The target is a DUF2059 domain-containing protein from Roseobacteraceae, and the sequence used here may represent a single domain of it.

Target sequence: MTLKTLVASLILAIGFSHSALAADNQALAKEYVKLPDVQLMMDNMFSPEGMAAQVAATLPPGVTVTEDQLQRIGVVMSGAMQSLRPKLEQQMIDSSADLFSAEELSALIDFYGSEHGSAIMGKMQPFMQQTMGALSADMQRVTLQVTPELAKILQETN

Its binding site is mostly helical and rich in methionine, with some aromatic and polar side chains and a proline-containing loop. The binder is a 66-residue minibinder that meets this site with two helices.

Starting binder: SFRKAFKLYLSVFFLVRYVIADVLERVFKELAEKGGEEGEKILKRFRKQRKVQEAQYAIIWSLFSS

Predicted starting complex, target first:
């Protein structure tokens, strides 16, 4: 094998590997977003029931709604969000392919394919609701404490 | 890699919350234009709560960004 033949083979292998890695990342990112557990999370988040829960958590103090009103709001929001979901999923694919390595994407696919990864995905929504609910008052207090100091700092440059 | 897995969920959760908050603000704004002083009080409470919730989202996102 001559030096020129060895160099040409190495250049082709590098070029092929780089191109294959880019195509593999897009395909891996699509596989990741399309995993059954990820799709179930999306189904729940965009469902009428999921939307109703998120709206209820966003209503201000002093605004009360009946269960029937909240269910009807959930249906309206779920219907309106139908066109957003495919665009969001495509952006999740594109961003995952851009930001994660093939090894990281493969690890995410393996994680959510595992028994424990599947169980954890199913608990993420109640985990977030409990954590945010428990810290809501403390977060409001911190916001009120830091706002005047941050305003003072930002005025120094303007 | 739990952090990276949780970031997918957080991205969807925060997007949905921002859309809902934007929709509700428009609704409360329209009601305030028709509903006088009580409508204005509801809109002010909503905007205050929204600022707190969005600060909360940014902090949670920072904890899982790496």
């Amino acid at each position: 094998m001559t030096l020129k033949t060895l160099v040409a083979s190495l250049i082709l292998a590098i070029g092929f590997s780089h191109s294959a890695l880019a195509a593999d990342n897009q395909a891996l990112a699509k596989e990741y977003v399309k995993l059954p557990d990820v799709q179930l999370m999306m189904d729940n988040m965009f469902s009428p029931e999921g939307m109703a829960a998120q709206v209820a958590a966003t209503l201000p103090p002093g605004v009360t709604v009946t269960e029937d009103q909240l269910q009807r709001i959930g249906v309206v929001m779920s219907g309106a969000m139908q066109s957003l979901r495919p665009k969001l999923e495509q952006q999740m694919i594109d961003s995952s392919a851009d930001l994660f390595s093939a090894e990281e994407l493969s690890a995410l696919i393996d994680f959510y394919g595992s028994e424990h990864g599947s169980a954890i995905m199913g608990k993420m929504q109640p985990f977030m609701q409990q954590t945010m609910g428990a810290l809501s008052a403390d977060m409001q207090r911190v916001t009120l404490q830091v706002t005047p100091e941050l305003a003072k700092i930002l005025q120094e440059t303007n | 890699s739990f952090r990276k897995a949780f970031k997918l969920y957080l991205s969807v959760f925060f997007l949905v919350r921002y859309v809902i908050a934007d929709v509700l603000e428009r609704v409360f704004k329209e009601l305030a234009e028709k509903g006088g002083e009580e409508g204005e009080k509801i809109l002010k409470r909503f905007r205050k709560q929204r600022k707190v919730q969005e600060a909360q989202y940014a902090i949670i996102w920072s904890l899982f960004s790496s």

All structures and binding effects described here come from computation rather than experiment. Each variant mutates the parent, meaning the best binder so far, and is compared with it.

## Variant 1: Val16Leu/Tyr57Phe

In the binder's first helix, Val16 touches target Met45, Phe46 and Met51; in the second, Tyr57 lies against target Met132. Predicted affinity is lower, so the parent stays. Both replacements keep these partners, and Leu16 also reaches target Met81. The contacts do not explain the loss.

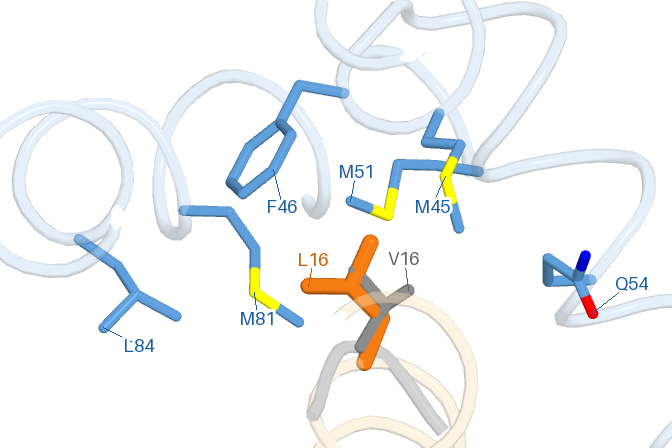
Val16Leu near target Met45, Phe46, Met51 and Met81, with the old side chain gray, the new one orange and target residues blue. The close-ups each come from a single predicted structure, whose polar contacts are dashed; some don't hold up in repeat predictions, and the text doesn't count them.

## Variant 2: Leu15Lys/Gln49Glu

Leu15 rests on target Leu84 and Leu88, while Gln49, in the second helix, hydrogen-bonds to the backbone of target Thr58 and Leu59. The pair is expected to hurt and is dropped. Lys15 retains only target Leu88, and Glu49 trades its bonds for contact with target Pro61. A charge probably suits the leucine patch poorly, and glutamate lacks glutamine's hydrogen-bond donor.

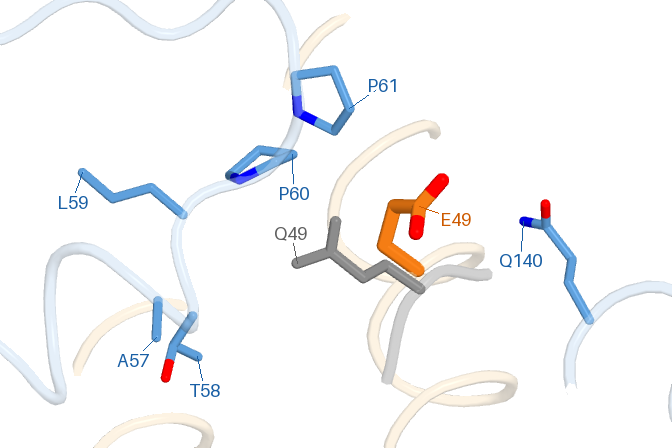
Gln49Glu beside target Thr58, Leu59 and Pro61.

## Variant 3: Leu8Phe/Arg17Gln

Leu8 sits among target Tyr32, Val38 and Met92, and Arg17 hydrogen-bonds to target Gln54. This variant is far inferior by the score. Phe8 adds target Met41, Gln17 bonds to target Thr58 instead, and several contacts elsewhere disappear. The ring may be too bulky, although either mutation could be responsible.

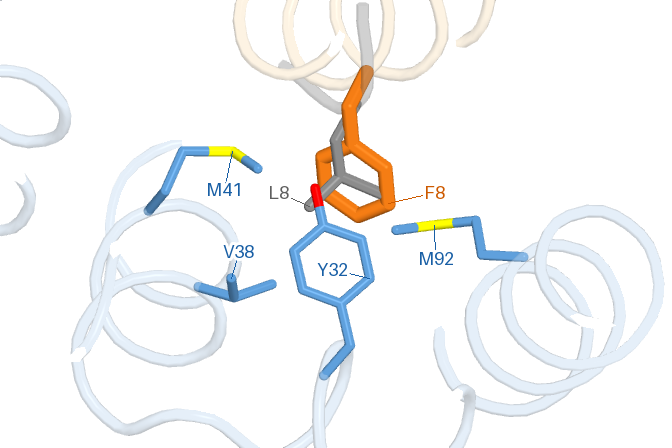
Leu8Phe among target Tyr32, Val38, Met41 and Met92.

## Variant 4: Val12Ile/Ile20Glu

Val12 is surrounded by target Met41, Met42, Met45, Leu88 and Met92; Ile20 meets target Gln54, Val55 and Thr58. By the model, the variant is much less likely to bind. It cannot be placed reliably on the target, so its contacts are unknown. Crowding at position 12 and burial of a charge at 20 are both plausible causes.

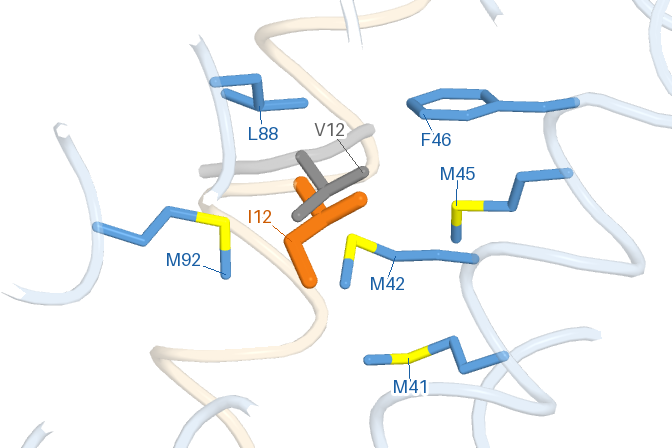
Val12Ile with target Met41, Met42, Met45, Leu88 and Met92.

## Variant 5: Phe6Val/Phe13Gly

Phe6 covers target Met124, Phe127 and Met128, and Phe13 touches target Met45, Gln54, Met128 and Met132. The change is predicted to be severely damaging. Val6 holds only target Met124, while Gly13 just grazes target Met45. Removing both rings probably leaves hydrophobic space unfilled, and glycine may also destabilize the middle of the helix.

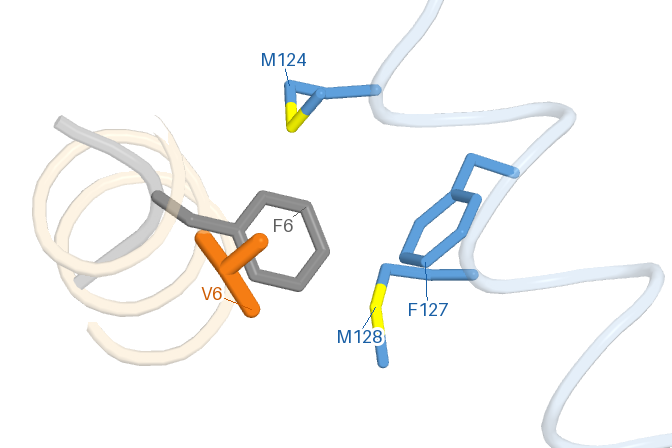
Phe6Val beside target Met124, Phe127 and Met128.

## Variant 6: Leu8Gln/Arg45Lys

Leu8 contacts target Tyr32, Val38 and Met92, while Arg45 bonds to the target's loop backbone at Pro61. Predicted affinity is lower, and the starting design remains the parent. Gln8 keeps target Tyr32 and bonds to target Ser96, but Lys45 scarcely reaches the loop. The new hydrogen bond apparently cannot repay the lost interactions.

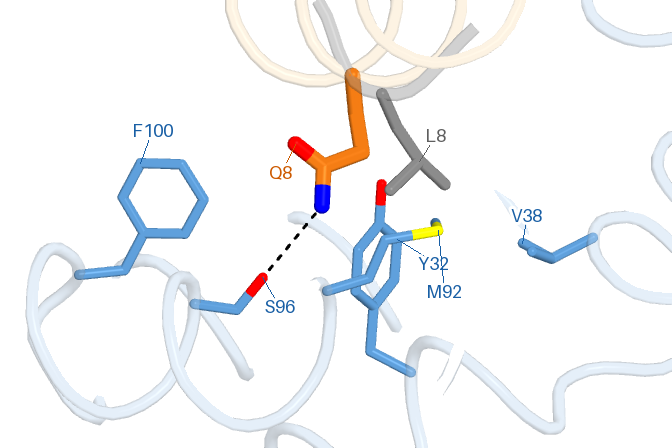
Leu8Gln near target Tyr32, Val38, Met92 and Ser96.

## Variant 7: Ala5Gly/Gln56Glu

Ala5 touches target Phe111 and Tyr112, bonding to the latter through its own backbone. Gln56 lies against target Met132 and Met139 and bonds to the Met132 backbone. The pair is predicted to be advantageous and becomes the parent.

Glu56 now hydrogen-bonds to target Ser136 while keeping Met139. Gly5 makes only glancing contacts, but binder Ser1 meets target Phe111, and the backbones of binder Ser1 and Phe2 bond to target Tyr112. The gain may come from this reseated N-terminus, the glutamate's bond, or both.

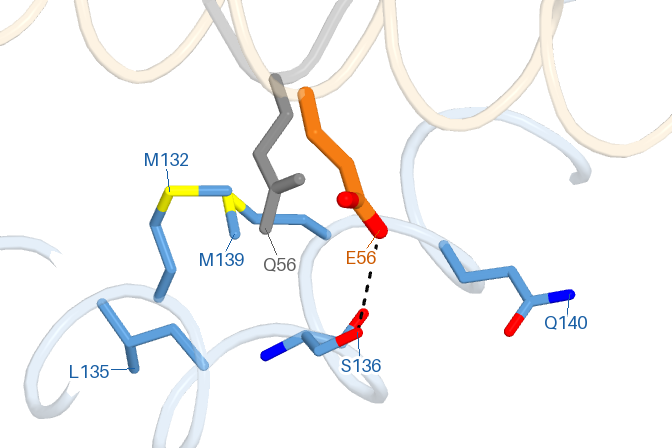
Gln56Glu near target Met132, Ser136 and Met139.

## Variant 8: Tyr9Ala/Val19Ile

Tyr9 spans target Met41, Met45, Met124, Gln125 and Met128, with a hydrogen bond to Gln125; Val19 touches target Met81. The result is inferior by the score. Ala9 reaches only target Met121 and Met124, whereas Ile19 keeps the same partner. Losing a ring that bridges separate stretches of the target seems the likelier cause.

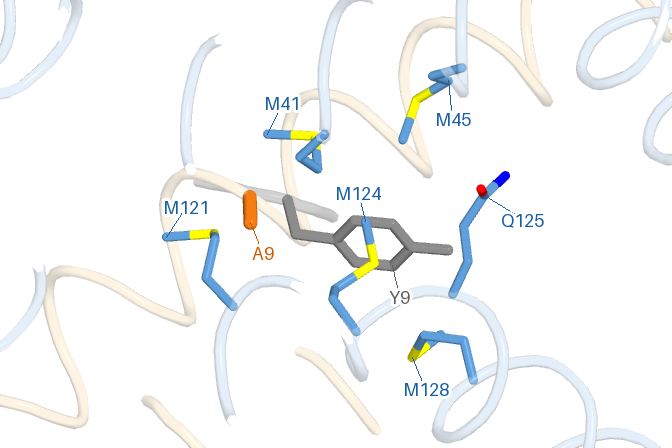
Tyr9Ala among target Met41, Met45, Met121, Met124, Gln125 and Met128.

## Variant 9: Ser1Val/Leu15Phe

Ser1, at the binder's tip, touches target Phe111 and bonds through its backbone to target Tyr112. Leu15 rests on target Leu84 and Leu88. Predicted affinity is higher, and both mutations are carried forward. The old partners remain, with Val1 adding target Ala107 and Leu108, and Phe15 adding target Met81. Each plausibly buries more nonpolar surface, though their contributions cannot be separated.

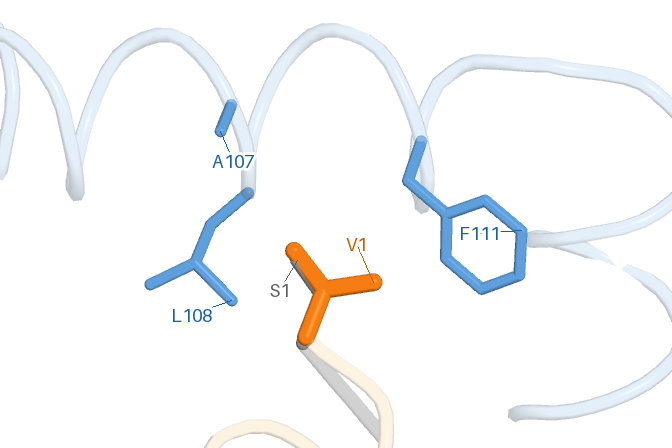
Ser1Val beside target Ala107, Leu108 and Phe111.

## Variant 10: Arg17Gln/Ile60Leu

Arg17 hydrogen-bonds to target Gln54, and Ile60, late in the second helix, touches target Met132. The pair is predicted to be tolerated, with no clear change, so the parent is kept. Gln17 bonds to target Thr58, and Leu60 adds target Met128. One polar contact may substitute for another. This points toward Leu8Phe as the problem in variant 3, although the parent and accompanying mutation differ.

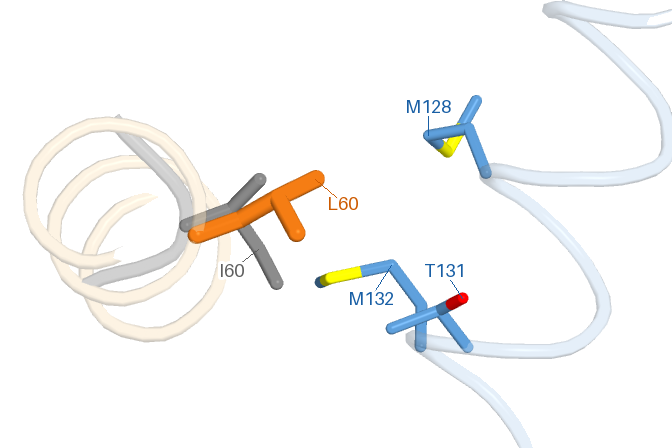
Ile60Leu near target Met128, Thr131 and Met132.

## Variant 11: Phe13Tyr/Phe28Ile

Phe13 contacts target Met45, Gln54 and Met128, while Phe28 leans on Pro60 and Val63 of the target's loop. These mutations are expected to hurt. Tyr13 loses target Gln54, and Ile28 loses target Val63. The hydroxyl may fit poorly among the methionines, and isoleucine may be too small to cover the loop.

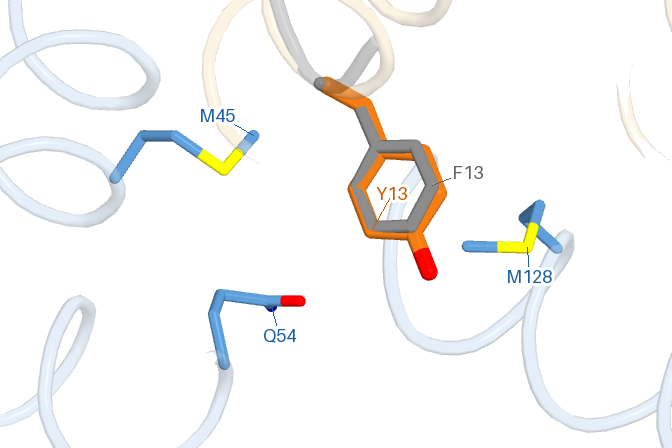
Phe13Tyr beside target Met45, Gln54 and Met128.

## Variant 12: Phe2Tyr/Tyr9Phe

Phe2 nestles against target Ile120, Met124 and Phe127; Tyr9 meets target Gln125 and the surrounding methionines. The model makes this variant less likely to bind. Phe9 preserves its partners, but Tyr2 shifts to target Phe111, and binder Val1 loses its hold on target Phe111 and Tyr112. The added hydroxyl may unsettle the N-terminus, though a cost at position 9 remains possible.

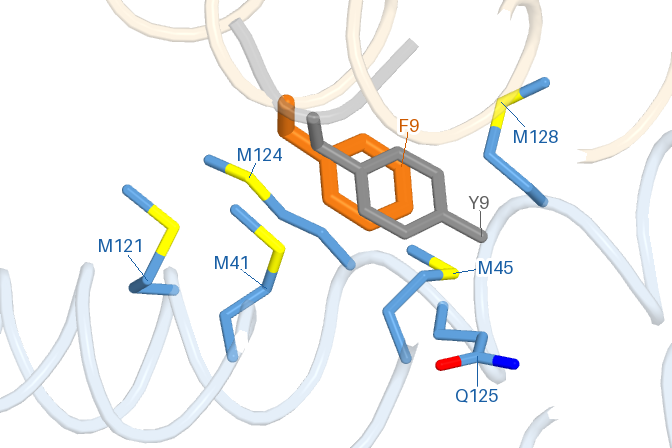
Tyr9Phe among target Met41, Met45, Met124, Gln125 and Met128.

## Variant 13: Ile20Arg/Glu56Tyr

Ile20 sits against target Gln54, Val55 and Thr58, while Glu56 bonds to target Ser136 and touches Met139. Predicted affinity is much lower. Arg20 reaches target Met77 and bonds to target Gln54, which loses its bond to binder Arg17. Tyr56 lies on target Met132 and Met139 without the serine bond. That loss, or a charge in partly nonpolar surroundings at position 20, could account for the drop.

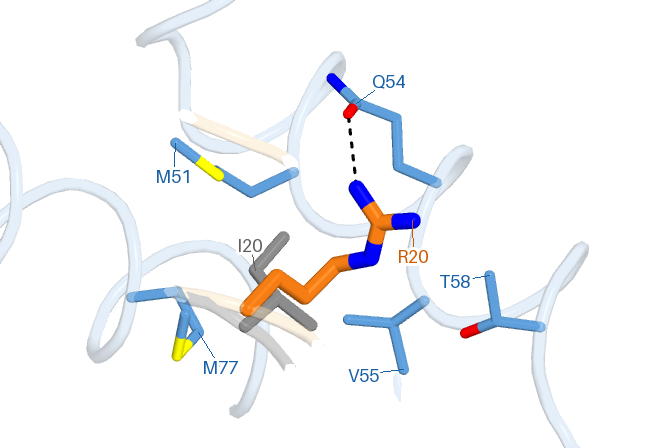
Ile20Arg near target Gln54, Val55, Thr58 and Met77.

## Variant 14: Val12Leu/Ile59Val

Val12 occupies the pocket formed by target Met41, Met42, Met45, Leu88 and Met92, and Ile59 touches target Met139. The combination is predicted to be damaging. Both positions keep their partners, so local contacts offer no explanation. Losses at binder Val1, Phe2 and Leu8 hint that the larger leucine may displace the first helix.

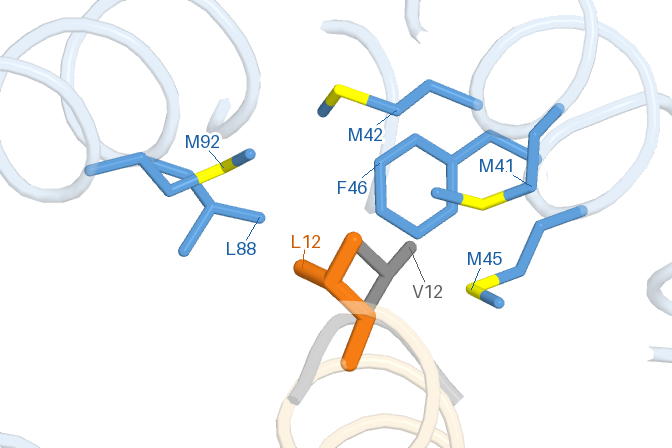
Val12Leu among target Met41, Met42, Met45, Leu88 and Met92.

## Variant 15: Phe13Tyr/Phe46Tyr

Phe13 meets target Met45, Gln54 and Met128, and binder Phe46 rests on target Pro60. By the score, this variant is inferior to the parent. Tyr13 retains only target Met45; Tyr46 adds target Thr58, but binder Gln49 and Gln53 lose bonds to the backbone of target Leu59 and Ala57, respectively. Together with variant 11, this suggests that position 13 disfavors a hydroxyl, although neither variant isolates it.

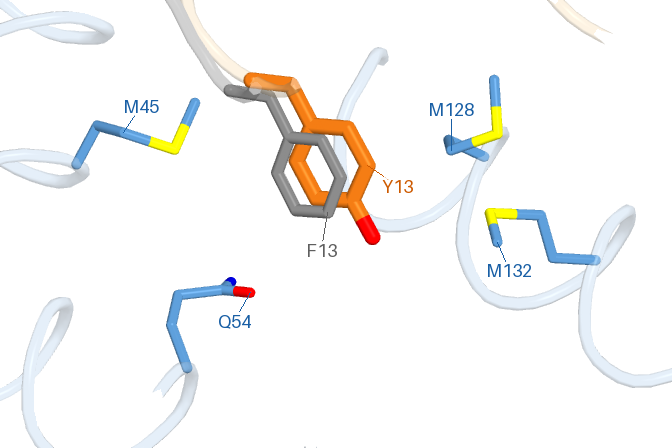
Phe13Tyr with target Met45, Gln54, Met128 and Met132.

## Variant 16: Phe2Met/Phe46Val

Phe2 lies against target Ile120, Met124 and Phe127, and binder Phe46 against target Pro60. Replacing the two rings is expected to hurt. The Met2 side chain reaches only target Ile120. Val46 keeps the proline, but binder Phe28 and Ile42 lose loop contacts. Broad aromatic faces probably fill both sites more completely.

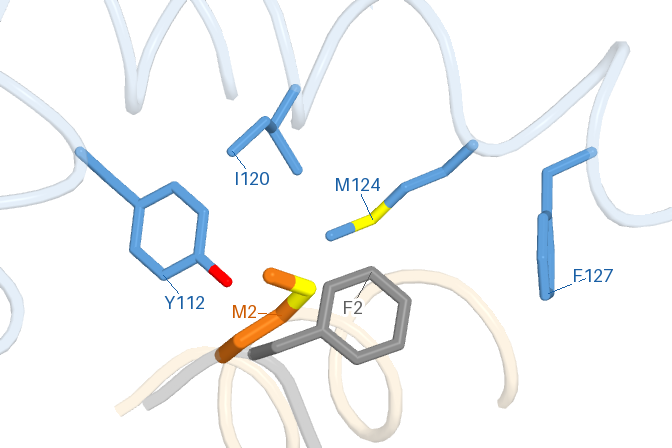
Phe2Met near target Tyr112, Ile120, Met124 and Phe127.

## Variant 17: Gln49Val/Glu56Val

Gln49 bonds to the backbone of target Thr58 and Leu59, and Glu56 to target Ser136. The variant is far less likely to bind, by the model. Val49 touches target Pro60 and Val56 target Met139, but neither side chain can hydrogen-bond. The missing bonds are a likely cause, perhaps compounded by valine's low helix propensity.

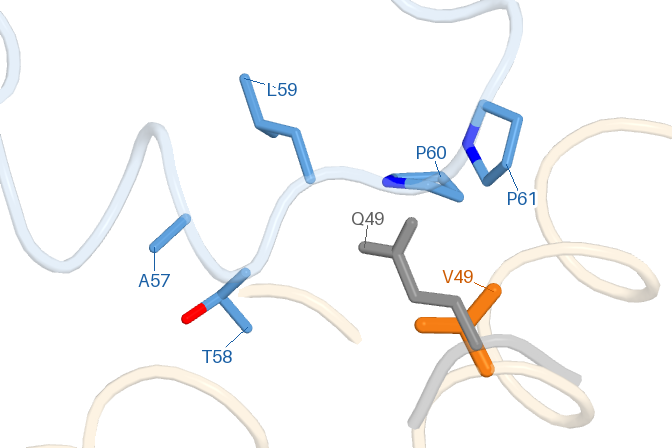
Gln49Val beside target Thr58, Leu59 and Pro60.

## The final design

The best design overall is variant 9, which carries Ser1Val/Ala5Gly/Leu15Phe/Gln56Glu. Its predicted affinity is higher than that of the starting binder, and its interface is modelled with confidence.

Final binder: VFRKGFKLYLSVFFFVRYVIADVLERVFKELAEKGGEEGEKILKRFRKQRKVQEAEYAIIWSLFSS

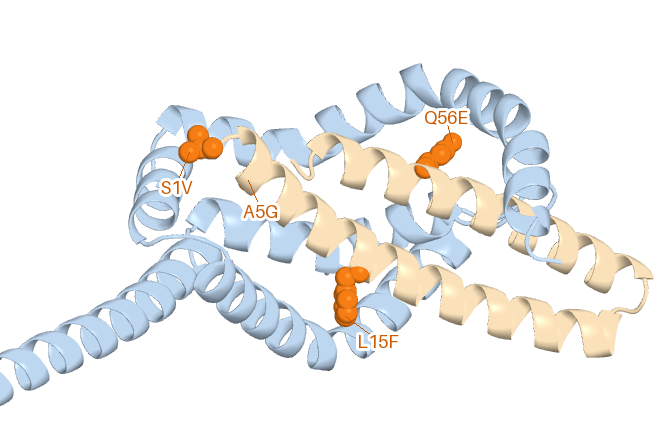
The final complex, with the target pale blue, the binder pale orange and side chains that differ from the start as orange spheres.

## What this target wants from a binder

The predictions favor a first helix whose hydrophobic face closely matches the methionine-rich site. Since mutations come in pairs, preferences at single positions are inferences. Aromatic rings suit binder positions 2, 6, 9 and 13, with tyrosine at 9 and phenylalanine at the others. Smaller aliphatic side chains fit between and beyond them: Leu8, Val12, Val16 and Ile20. Extra nonpolar bulk is favored at positions 1 and 15 together.

Around this core, the predictions favor binder Phe28 and Phe46 against the target's loop, and polar side chains on the second helix: Arg45 and Gln49 for the target backbone, and Glu56, introduced alongside Gly5, for target Ser136. Binder positions 17 and 60 appear to allow some variation.

The predictions argue against shrinking the aromatic anchors, adding hydroxyls at 2 or 13, enlarging 8, 12 or 16, making 8 polar, placing charges at 15 or 20, and exchanging the hydrogen bonds at 49 and 56 for nonpolar contact.